# Nanobody replacements at the surface of a lipase family protein

The target was a lipase family protein, an sll1969 homolog from the Terrabacteria group.

Target sequence: MNCSPLHNPVLLIHGLHDTTRIFQTLSTYLARRGWSTYSFNLKPNNGDAPLEQLAQQVVDYVDKTFSPKERLDLVGLSMGGLVSRYYIQQLGGIERAQRFVTLGTPHHGTWVAYLSRRSGCMQMRPQSDFLQQLNQDVELLEKLKFTSIWTPFDLMIVPATSSQMPIGREARVWVLGHNWVVTSALGLKAIAQALA

Starting nanobody, numbered sequentially along the chain: QVQLQESGGGLVQAGGSLRLSCAASGTTDSISLTGWYRQAPGKEREFVATIDDDGTLNYADSVKGRFTISRDNAKNTVYLQMNSLKPEDTAVYYCAVERLLGGGGGGIEDYWGQGTQVTVSS

Predicted complex (target, then binder):
């Protein structure tokens, strides 16, 4: 009997001030290795929307794009990792997700979020009510294959160790900037390994 | 700059075998993936098989168990052994290499062969 699903579809969720274009390199890299990748633009992408509203857009996209019983893998970049966590932990995504990878995600907030008073940005401040709520239920992520990928040289996630989580797997990639986690050779390889 | 030399295509009867070769020359030190892709008339190009620089192999479901990708590092050559060929395998087969650009900024450069026709008669 030959019953071997090769790869789940991979949904890529971008971060603050990004569009799906941030994933051009990653989607090419994964497609060549047999993955099917999907992404959409969060609207707005500037921090005006609360992260719960952006997570509802993930629900809507998943319902429109995939059949109800199809499992998928998620990759969330920066803010997109927190949006994805809310989807998984609070909006039923735990029943859909099999692998979950976050890239430079401020799981415990970032001091850089104090540079903006926009709603979604304030939710990413250390000790925000949003993060406290998500981190109370972090153990739900043990039901799937969770990996946090981050660089100690991240200047947008301050401290960079905000990307560490008490559960799941951790991969440190030694790249010189926040977005390089998703574009560099080391980052690309770490992502593919987490999705394997 | 990478140059690719493909060979091994042709006409074969169903159930037969062919071996495709892809020889790479030029700046090959940062090749991260070499692979075979195919395109049948009127269809989109599809993944067939790849080999990573760490030796990881990936196959499309439609070819698993019938096709084998391998690499000879001394010759900078990647092979696709195609056994138990079916008429559905008829396509132009392309060799492609992926080079990862160095540094923290990254990026991907692609090089494609011209393609070689594989025709499987019933």
């Amino acid at each position: 009997m030959n019953c071997s699903p090769l790869h789940n579809p991979v949904l890529l969720i971008h971060g603050l001030h990004d569009t799906t274009r941030i994933f051009q390199t990653l989607s090419t890299y994964l497609a060549r290795r047999g993955w099917s990748t999907y992404s959409f633009n969060l609207k707005p992408n500037n921090g005006d929307a609360p992260l719960e509203q952006l997570a509802q857009q993930v629900v809507d996209y998943v319902d429109k794009t995939f059949s109800p019983k199809e499992r998928l893998d998620l990759v969330g970049l920066s803010m997109g990792g927190l949006v994805s966590r809310y989807y998984i932990q609070q909006l039923g995504g735990i029943e859909r997700a099999q692998r979950f990878v976050t890239l430079g995600t401020p799981h415990h907030g970032t001091w850089v979020a104090y540079l903006s008073r926009r709603s979604g940005c304030m939710q990413m401040r250390p000790q925000s009510d949003f993060l406290q709520q998500l981190n109370q239920d972090v153990e739900l992520l043990e039901k799937l294959k969770f990996t946090s990928i981050w660089t100690p040289f991240d200047l947008m996630i301050v401290p960079a160790t905000s990307s560490q989580m008490p559960i799941g797997r951790e991969a440190r990639v030694w790249v010189l900037g926040h977005n390089w986690v998703v574009t560099s050779a080391l980052g690309l390889k770490a992502i593919a390994q987490a999705l394997a | 700059q990478v140059q690719l030399q493909e060979s091994g295509g042709g006409l074969v009867q169903a159930g037969g075998s062919l071996r495709l070769s892809c020889a790479a020359s030029g700046t090959t030190d940062s090749i991260s993936l070499t692979g075979w892709y195919r395109q049948a008339p009127g269809k989109e190009r599809e993944f067939v098989a790849t080999i990573d620089d760490d030796g990881t192999l990936n196959y499309a479901d439609s070819v698993k168990g019938r096709f084998t990708i391998s690499r000879d590092n001394a010759k900078n050559t990647v092979y696709l052994q195609m056994n138990s060929l079916k008429p559905e395998d008829t396509a132009v087969y392309y060799c492609a290499v992926e080079r990862l650009l160095g540094g923290g900024g990254g990026g991907i450069e692609d090089y494609w062969g011209q393609g070689t026709q594989v025709t499987v008669s019933s």

All structures and binding outcomes described here were computed predictions, not measurements.

## Charged contacts with the target's K189 and R32

The first mutant, D53→E in the binder's CDR2, ranked better than the starting nanobody and became the working design. D53 had formed a salt bridge with the target's K189, whereas the longer glutamate only grazed that lysine. The contacts therefore did not explain the gain.

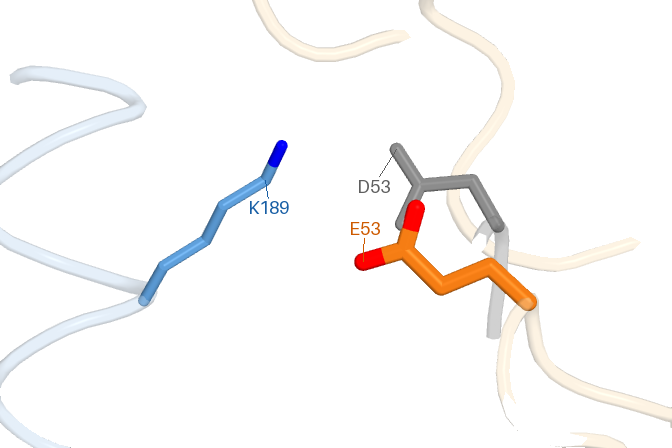
D53→E beside the target's K189, with the old side chain in gray, the new one in orange and target residues in blue. Only one of the repeated predictions is pictured each time, with dashes for its possible hydrogen bonds; the text goes by what most predictions agree on, which may be fewer bonds.

With D110→L in CDR3, the modelled interaction became far weaker, and the replacement was discarded. The aspartate had made a salt bridge with the target's R32, and the mutant could not be placed reliably on the target. Leucine cannot balance an arginine's charge, which probably accounted for the loss.

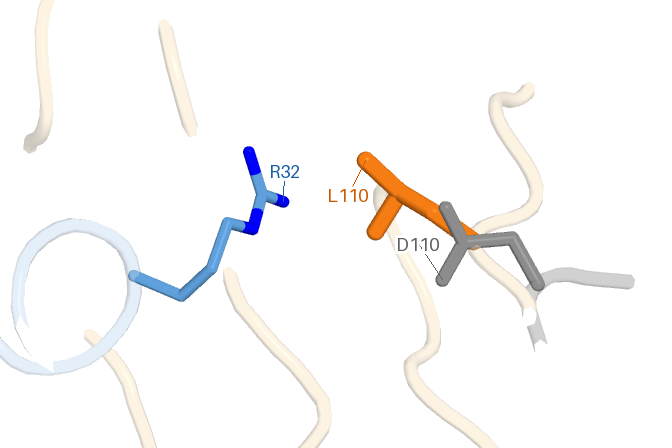
D110→L beside the target's R32.

## The binder's loops along the target's T25–R33 helix

S32→R + N58→F was a far poorer predicted binder and was dropped. In CDR1, the binder's S32 had hydrogen-bonded to the target's R33 through both backbone and side chain, while N58 in CDR2 had no consistent partner. No dependable complex emerged. An added positive charge near the target's arginines may have been repelled, although the phenylalanine could also have contributed.

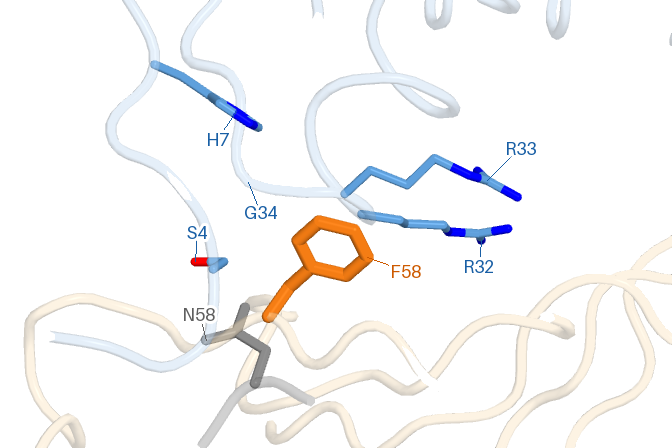
N58→F with the target's R32, R33 and G34, and also S4 and H7.

S32→F + T50→N also ranked far worse and was set aside. The binder's F32 kept the backbone hydrogen bond to the target's R33 and leaned against A185, but lacked the serine's hydroxyl bond. Where T50 had only brushed the target's R32, N50 hydrogen-bonded to its backbone. These new contacts came with a change in the binder's placement and evidently did not compensate.

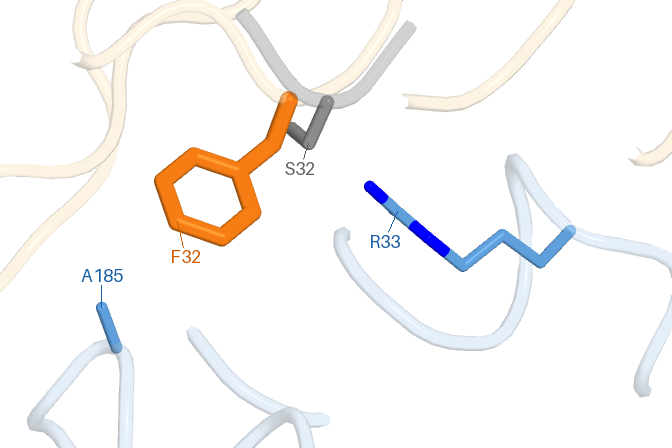
S32→F with the target's R33 and A185.

The mutant S32→A + T56→I + I108→S was predicted to bind far worse and was not kept. T56 in CDR2 had made no lasting contact, but I108 in CDR3 had rested against the target's T25, T28 and Y29, a surface suited to a nonpolar side chain. The mutant had no well-defined position, perhaps because it lost both that packing and the hydroxyl of the binder's S32.

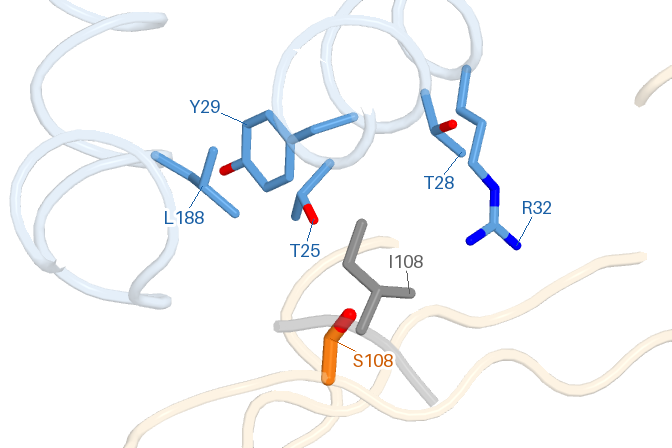
I108→S with the target's T25, T28, Y29, R32 and L188.

For L101→K + G105→S + I108→K, all in CDR3, predicted binding was much weaker, so the working design stood. L101 had lightly touched the target's A185, G105 had made a backbone hydrogen bond to T183, and I108 had covered the patch around Y29. No reliable arrangement was found. Lysines plausibly suited neither that patch nor an already basic site.

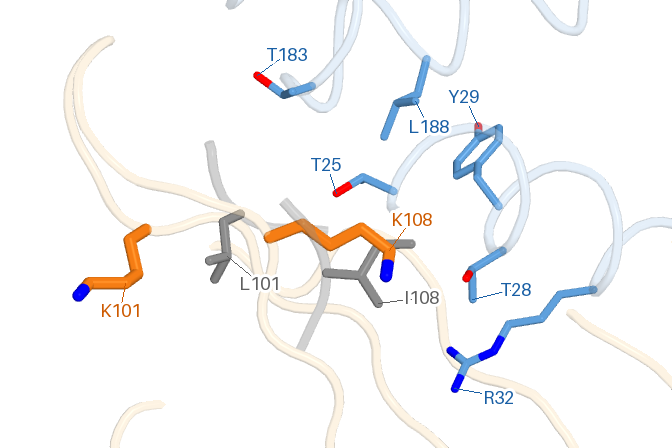
I108→K and L101→K with the target's T25, T28, Y29, R32, T183 and L188.

L33→Q + L57→V + L100→G ranked far worse and was rejected, its placement left uncertain. The binder's L33 in CDR1 had lain against the target's R32, and L100 in CDR3 against Y29, A185 and K189. L57 in CDR2 had only skimmed S4. Exchanging the well-packed leucines for a polar residue and a glycine probably removed useful hydrophobic contact.

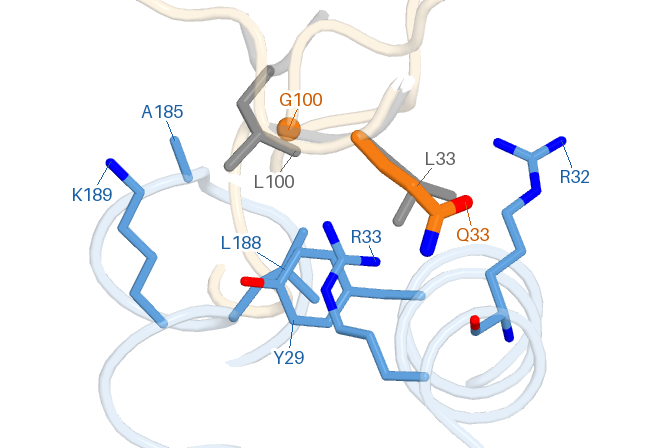
L33→Q and L100→G, laid onto the earlier design's pose, with the target's Y29, R32, R33, A185, L188 and K189.

S32→F + L33→F was likewise expected to be a far weaker binder and was abandoned. The original serine had hydrogen-bonded to the target's R33 and the leucine had rested on R32, but the mutant yielded no trustworthy complex. Adjacent aromatic rings may have been too bulky for this part of CDR1.

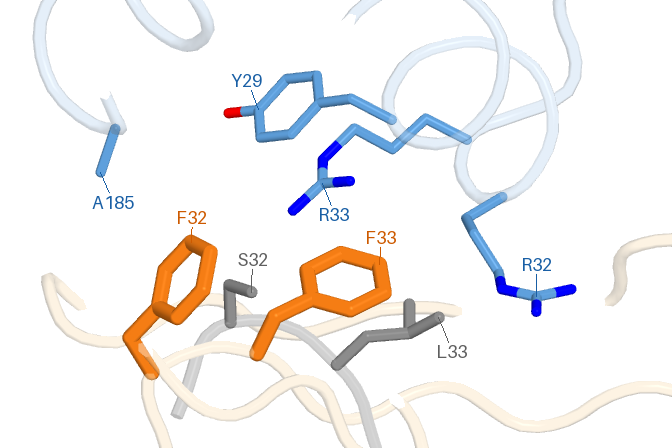
L33→F and S32→F with the target's Y29, R32, R33 and A185.

## CDR3 between the target's W180 and its arginines

R99→V + G104→L in CDR3 was a better predicted binder, and both replacements entered the working design. Position 99 had no regular target contact before or after. G104 had scarcely reached the target's W180, whereas L104 nestled against it. Leucine on tryptophan offered a plausible hydrophobic gain, though removing a positive charge near a basic surface may also have helped.

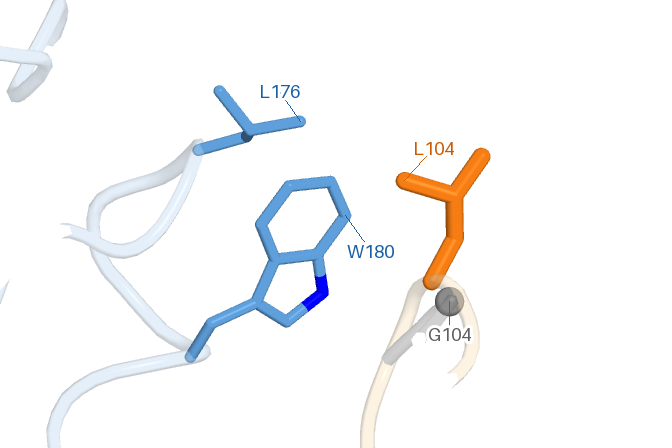
G104→L with the target's L176 and W180.

S32→D + E98→Q + G107→E ranked worse and was not carried forward. The binder's D32 formed a salt bridge with the target's R33 in place of a backbone hydrogen bond. In CDR3, E98 had been charge-paired with R32 and R33, but neutral Q98 only lay against R32 and hydrogen-bonded to R33. E107 lost the glycine's main-chain bond to the target's T183, and G105 lost its bond there too. The binder settled differently, bringing its Y37 to the target's R32 backbone and its F47 to R33 and G34, apparently without making up the losses.

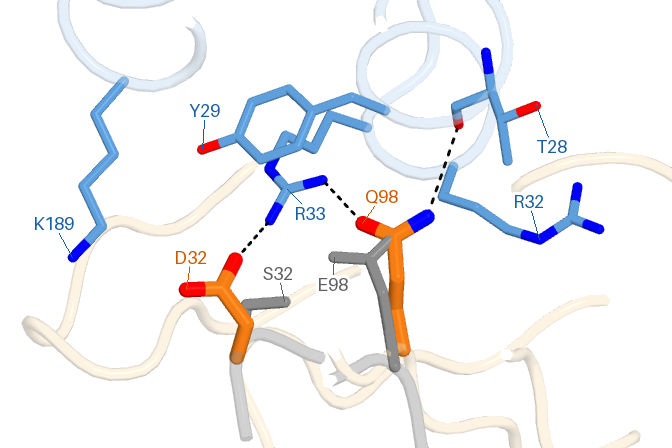
E98→Q and S32→D with the target's T28, Y29, R32, R33 and K189.

The modelled interaction was far weaker for D52→G + E98→Q, which was discarded and had no reliable placement. D52 in CDR2 had been only marginally in contact with the target's R33, so the loss of E98's salt bridges was the likelier cause. Unlike the preceding mutant, this one added no other acid near the arginines.

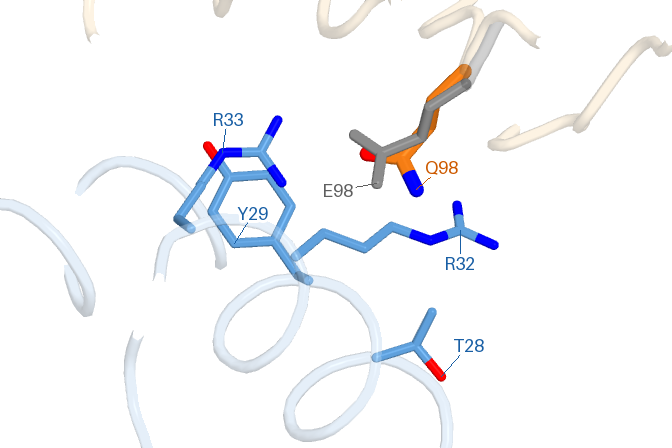
E98→Q, laid onto the earlier design's pose, with the target's T28, Y29, R32 and R33.

## Contacts around the target's G34 and T183

E53→D + N58→R + G105→Q was predicted to bind better and became the working design. Both acids at position 53 formed a salt bridge with the target's K189 in this background. N58 had merely brushed the target's R32, R33 and G34, while R58 hydrogen-bonded to the R32 backbone and lay along R33 and G34, where the helix gave way to a loop. Q105 kept the backbone bond to T183, and L104 gained one to W180. The arginine's reach was a plausible benefit, but the replacements were not tested separately.

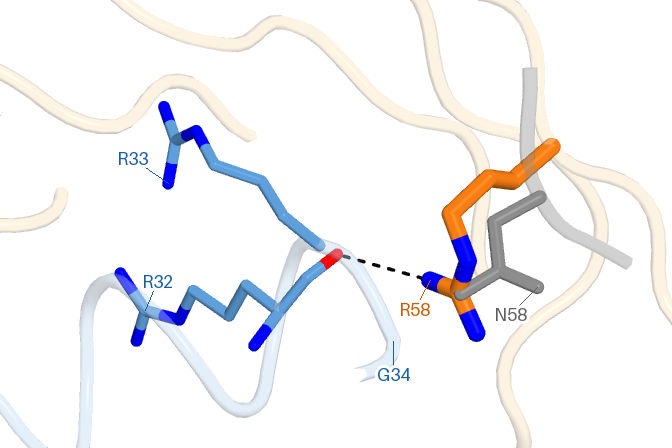
N58→R with the target's R32, R33 and G34.

S32→G + D53→T + G106→D ranked far worse and was dropped. The binder's G32 no longer engaged the target's R33, and uncharged T53 only grazed K189. In CDR3, D106 pressed more closely on the target's T183 than the glycine had. However, the binder's R58, L104 and Q105 all lost hydrogen bonds, suggesting a loosening across the interface.

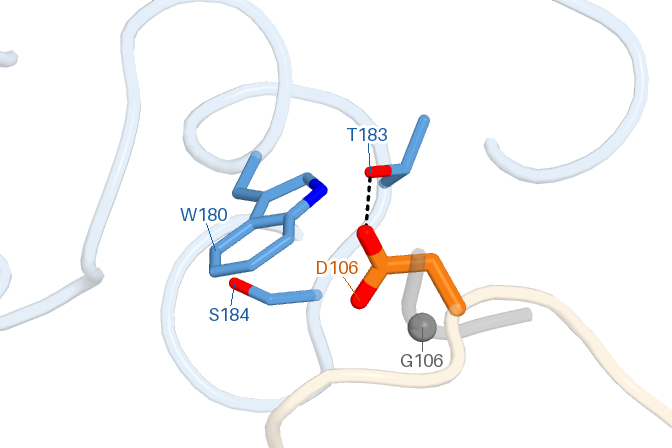
G106→D with the target's W180, T183 and S184.

R58→K alone gave a poorer predicted binder, so the arginine stayed. The lysine made only glancing contact with the target's A31, R32 and G34 and lacked the hydrogen bond to the R32 backbone. The binder's Q105 also lost its bond to T183. Because the charge was unchanged, arginine's advantage probably lay in its longer reach and flat, hydrogen-bonding guanidinium group.

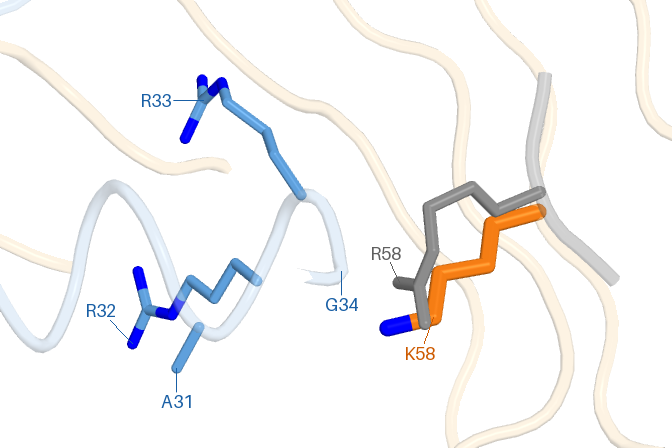
R58→K with the target's A31, R32, R33 and G34.

## CDR3 side chains across the site

E98→W + L104→G was expected to bind much more weakly and was rejected. It removed both the acid paired with the target's R32 and R33 and the leucine lying on W180. No credible complex was obtained, and either loss, or the tryptophan's bulk, could have been responsible.

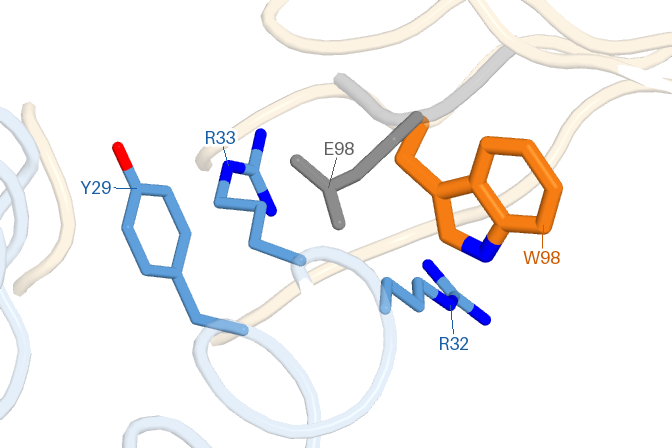
E98→W, laid onto the earlier design's pose, with the target's Y29, R32 and R33.

R58→A + L104→P + Q105→G ranked worse, leaving the working design unchanged. A58 lost touch with the target. P104 still rested on the target's W180 but without the backbone hydrogen bond, consistent with proline's lack of an amide hydrogen. G105 only skimmed T25 and T183. As the binder moved, its D52 gained a salt bridge with the target's R33, while positions 105 and 107 lost their backbone bonds to T183.

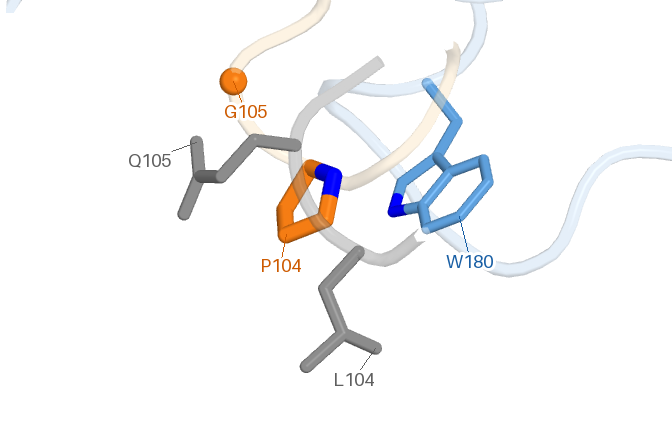
L104→P and Q105→G with the target's W180, the old binder laid onto the new pose.

Predicted binding weakened greatly with R58→G + L104→M + I108→V, which was not kept. G58 lost the arginine's contacts, and the binder repositioned. M104 left the target's W180 for A185, L186 and K189, bonding to the main chain of A185 and L186, while V108 moved from the Y29 patch to A185 and L188. The binder's Y37 and L33 gained contacts with the target's R32 and R33, respectively, but S32, D53 and L100 lost their hold on R33, K189 and Y29. Keeping positions 104 and 108 hydrophobic was thus not enough in this combination.

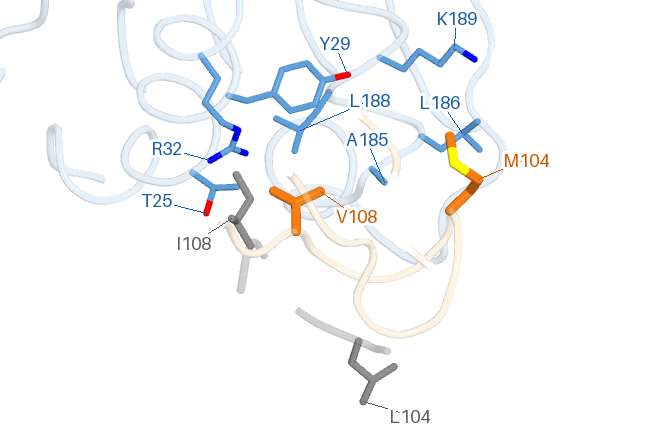
I108→V and L104→M with the target's T25, Y29, R32, A185, L186, L188 and K189.

D110→L, repeated in the current working design, again ranked far worse and was discarded. This time the leucine lay against the target's R32, without a salt bridge. The binder's L33 gained contact with R33, but L104 and Q105 lost their backbone bonds to W180 and T183. Both tests suggested that the charge pair helped hold CDR3 in place.

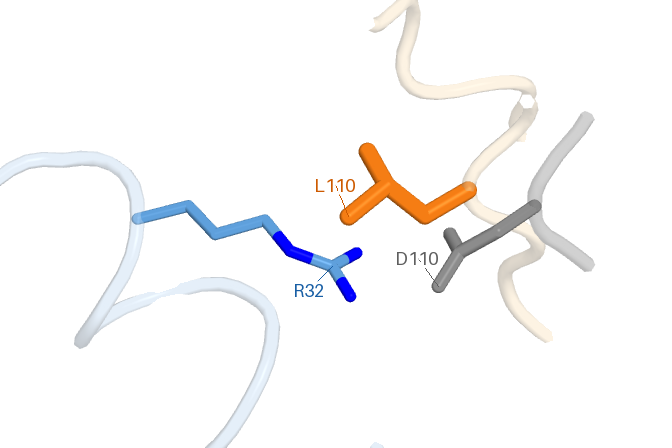
D110→L next to the target's R32.

## The interface as a whole

The best design carried N58→R + R99→V + G104→L + G105→Q, with position 53 returned to aspartate. It ranked far better than the start, and its interface was modelled with confidence.

Final sequence: QVQLQESGGGLVQAGGSLRLSCAASGTTDSISLTGWYRQAPGKEREFVATIDDDGTLRYADSVKGRFTISRDNAKNTVYLQMNSLKPEDTAVYYCAVEVLLGGLQGGIEDYWGQGTQVTVSS

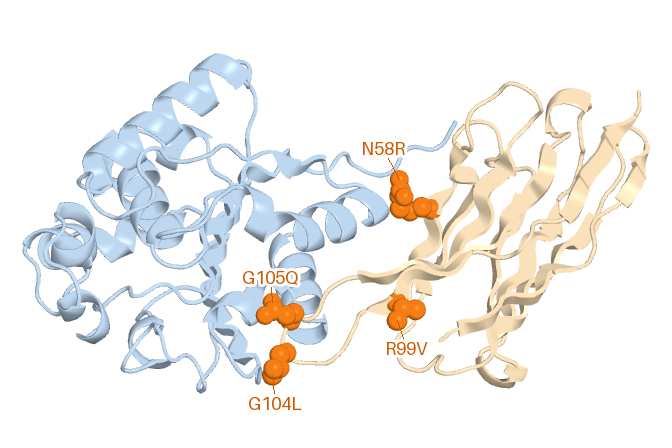
The final complex, with the target in pale blue, the binder in pale orange and side chains differing from the start as orange spheres.

The predictions favored acids facing the target's basic residues: the binder's D110 against R32, E98 against R32 and R33, and D53 or E53 near K189. The evidence was clearest for D110, which was replaced alone. At binder position 58, arginine was preferred to lysine, apparently for its fit along the target's R32 backbone, R33 and G34.

Around these charges, the favored design placed aliphatic side chains: L33 on the target's R32, L100 on Y29 and A185, L104 on W180, and I108 on T25, T28 and Y29. Backbone hydrogen bonds linked the binder's S32 to R33, L104 to W180, and Q105 and G107 to T183.

The predictions argued against neutralizing the acids, replacing the binder's S32, shrinking these aliphatic residues or making them polar, and disturbing the CDR3 backbone near the target's W180 and T183. Most of these cautions rested on combined replacements, so the share of each position remained uncertain.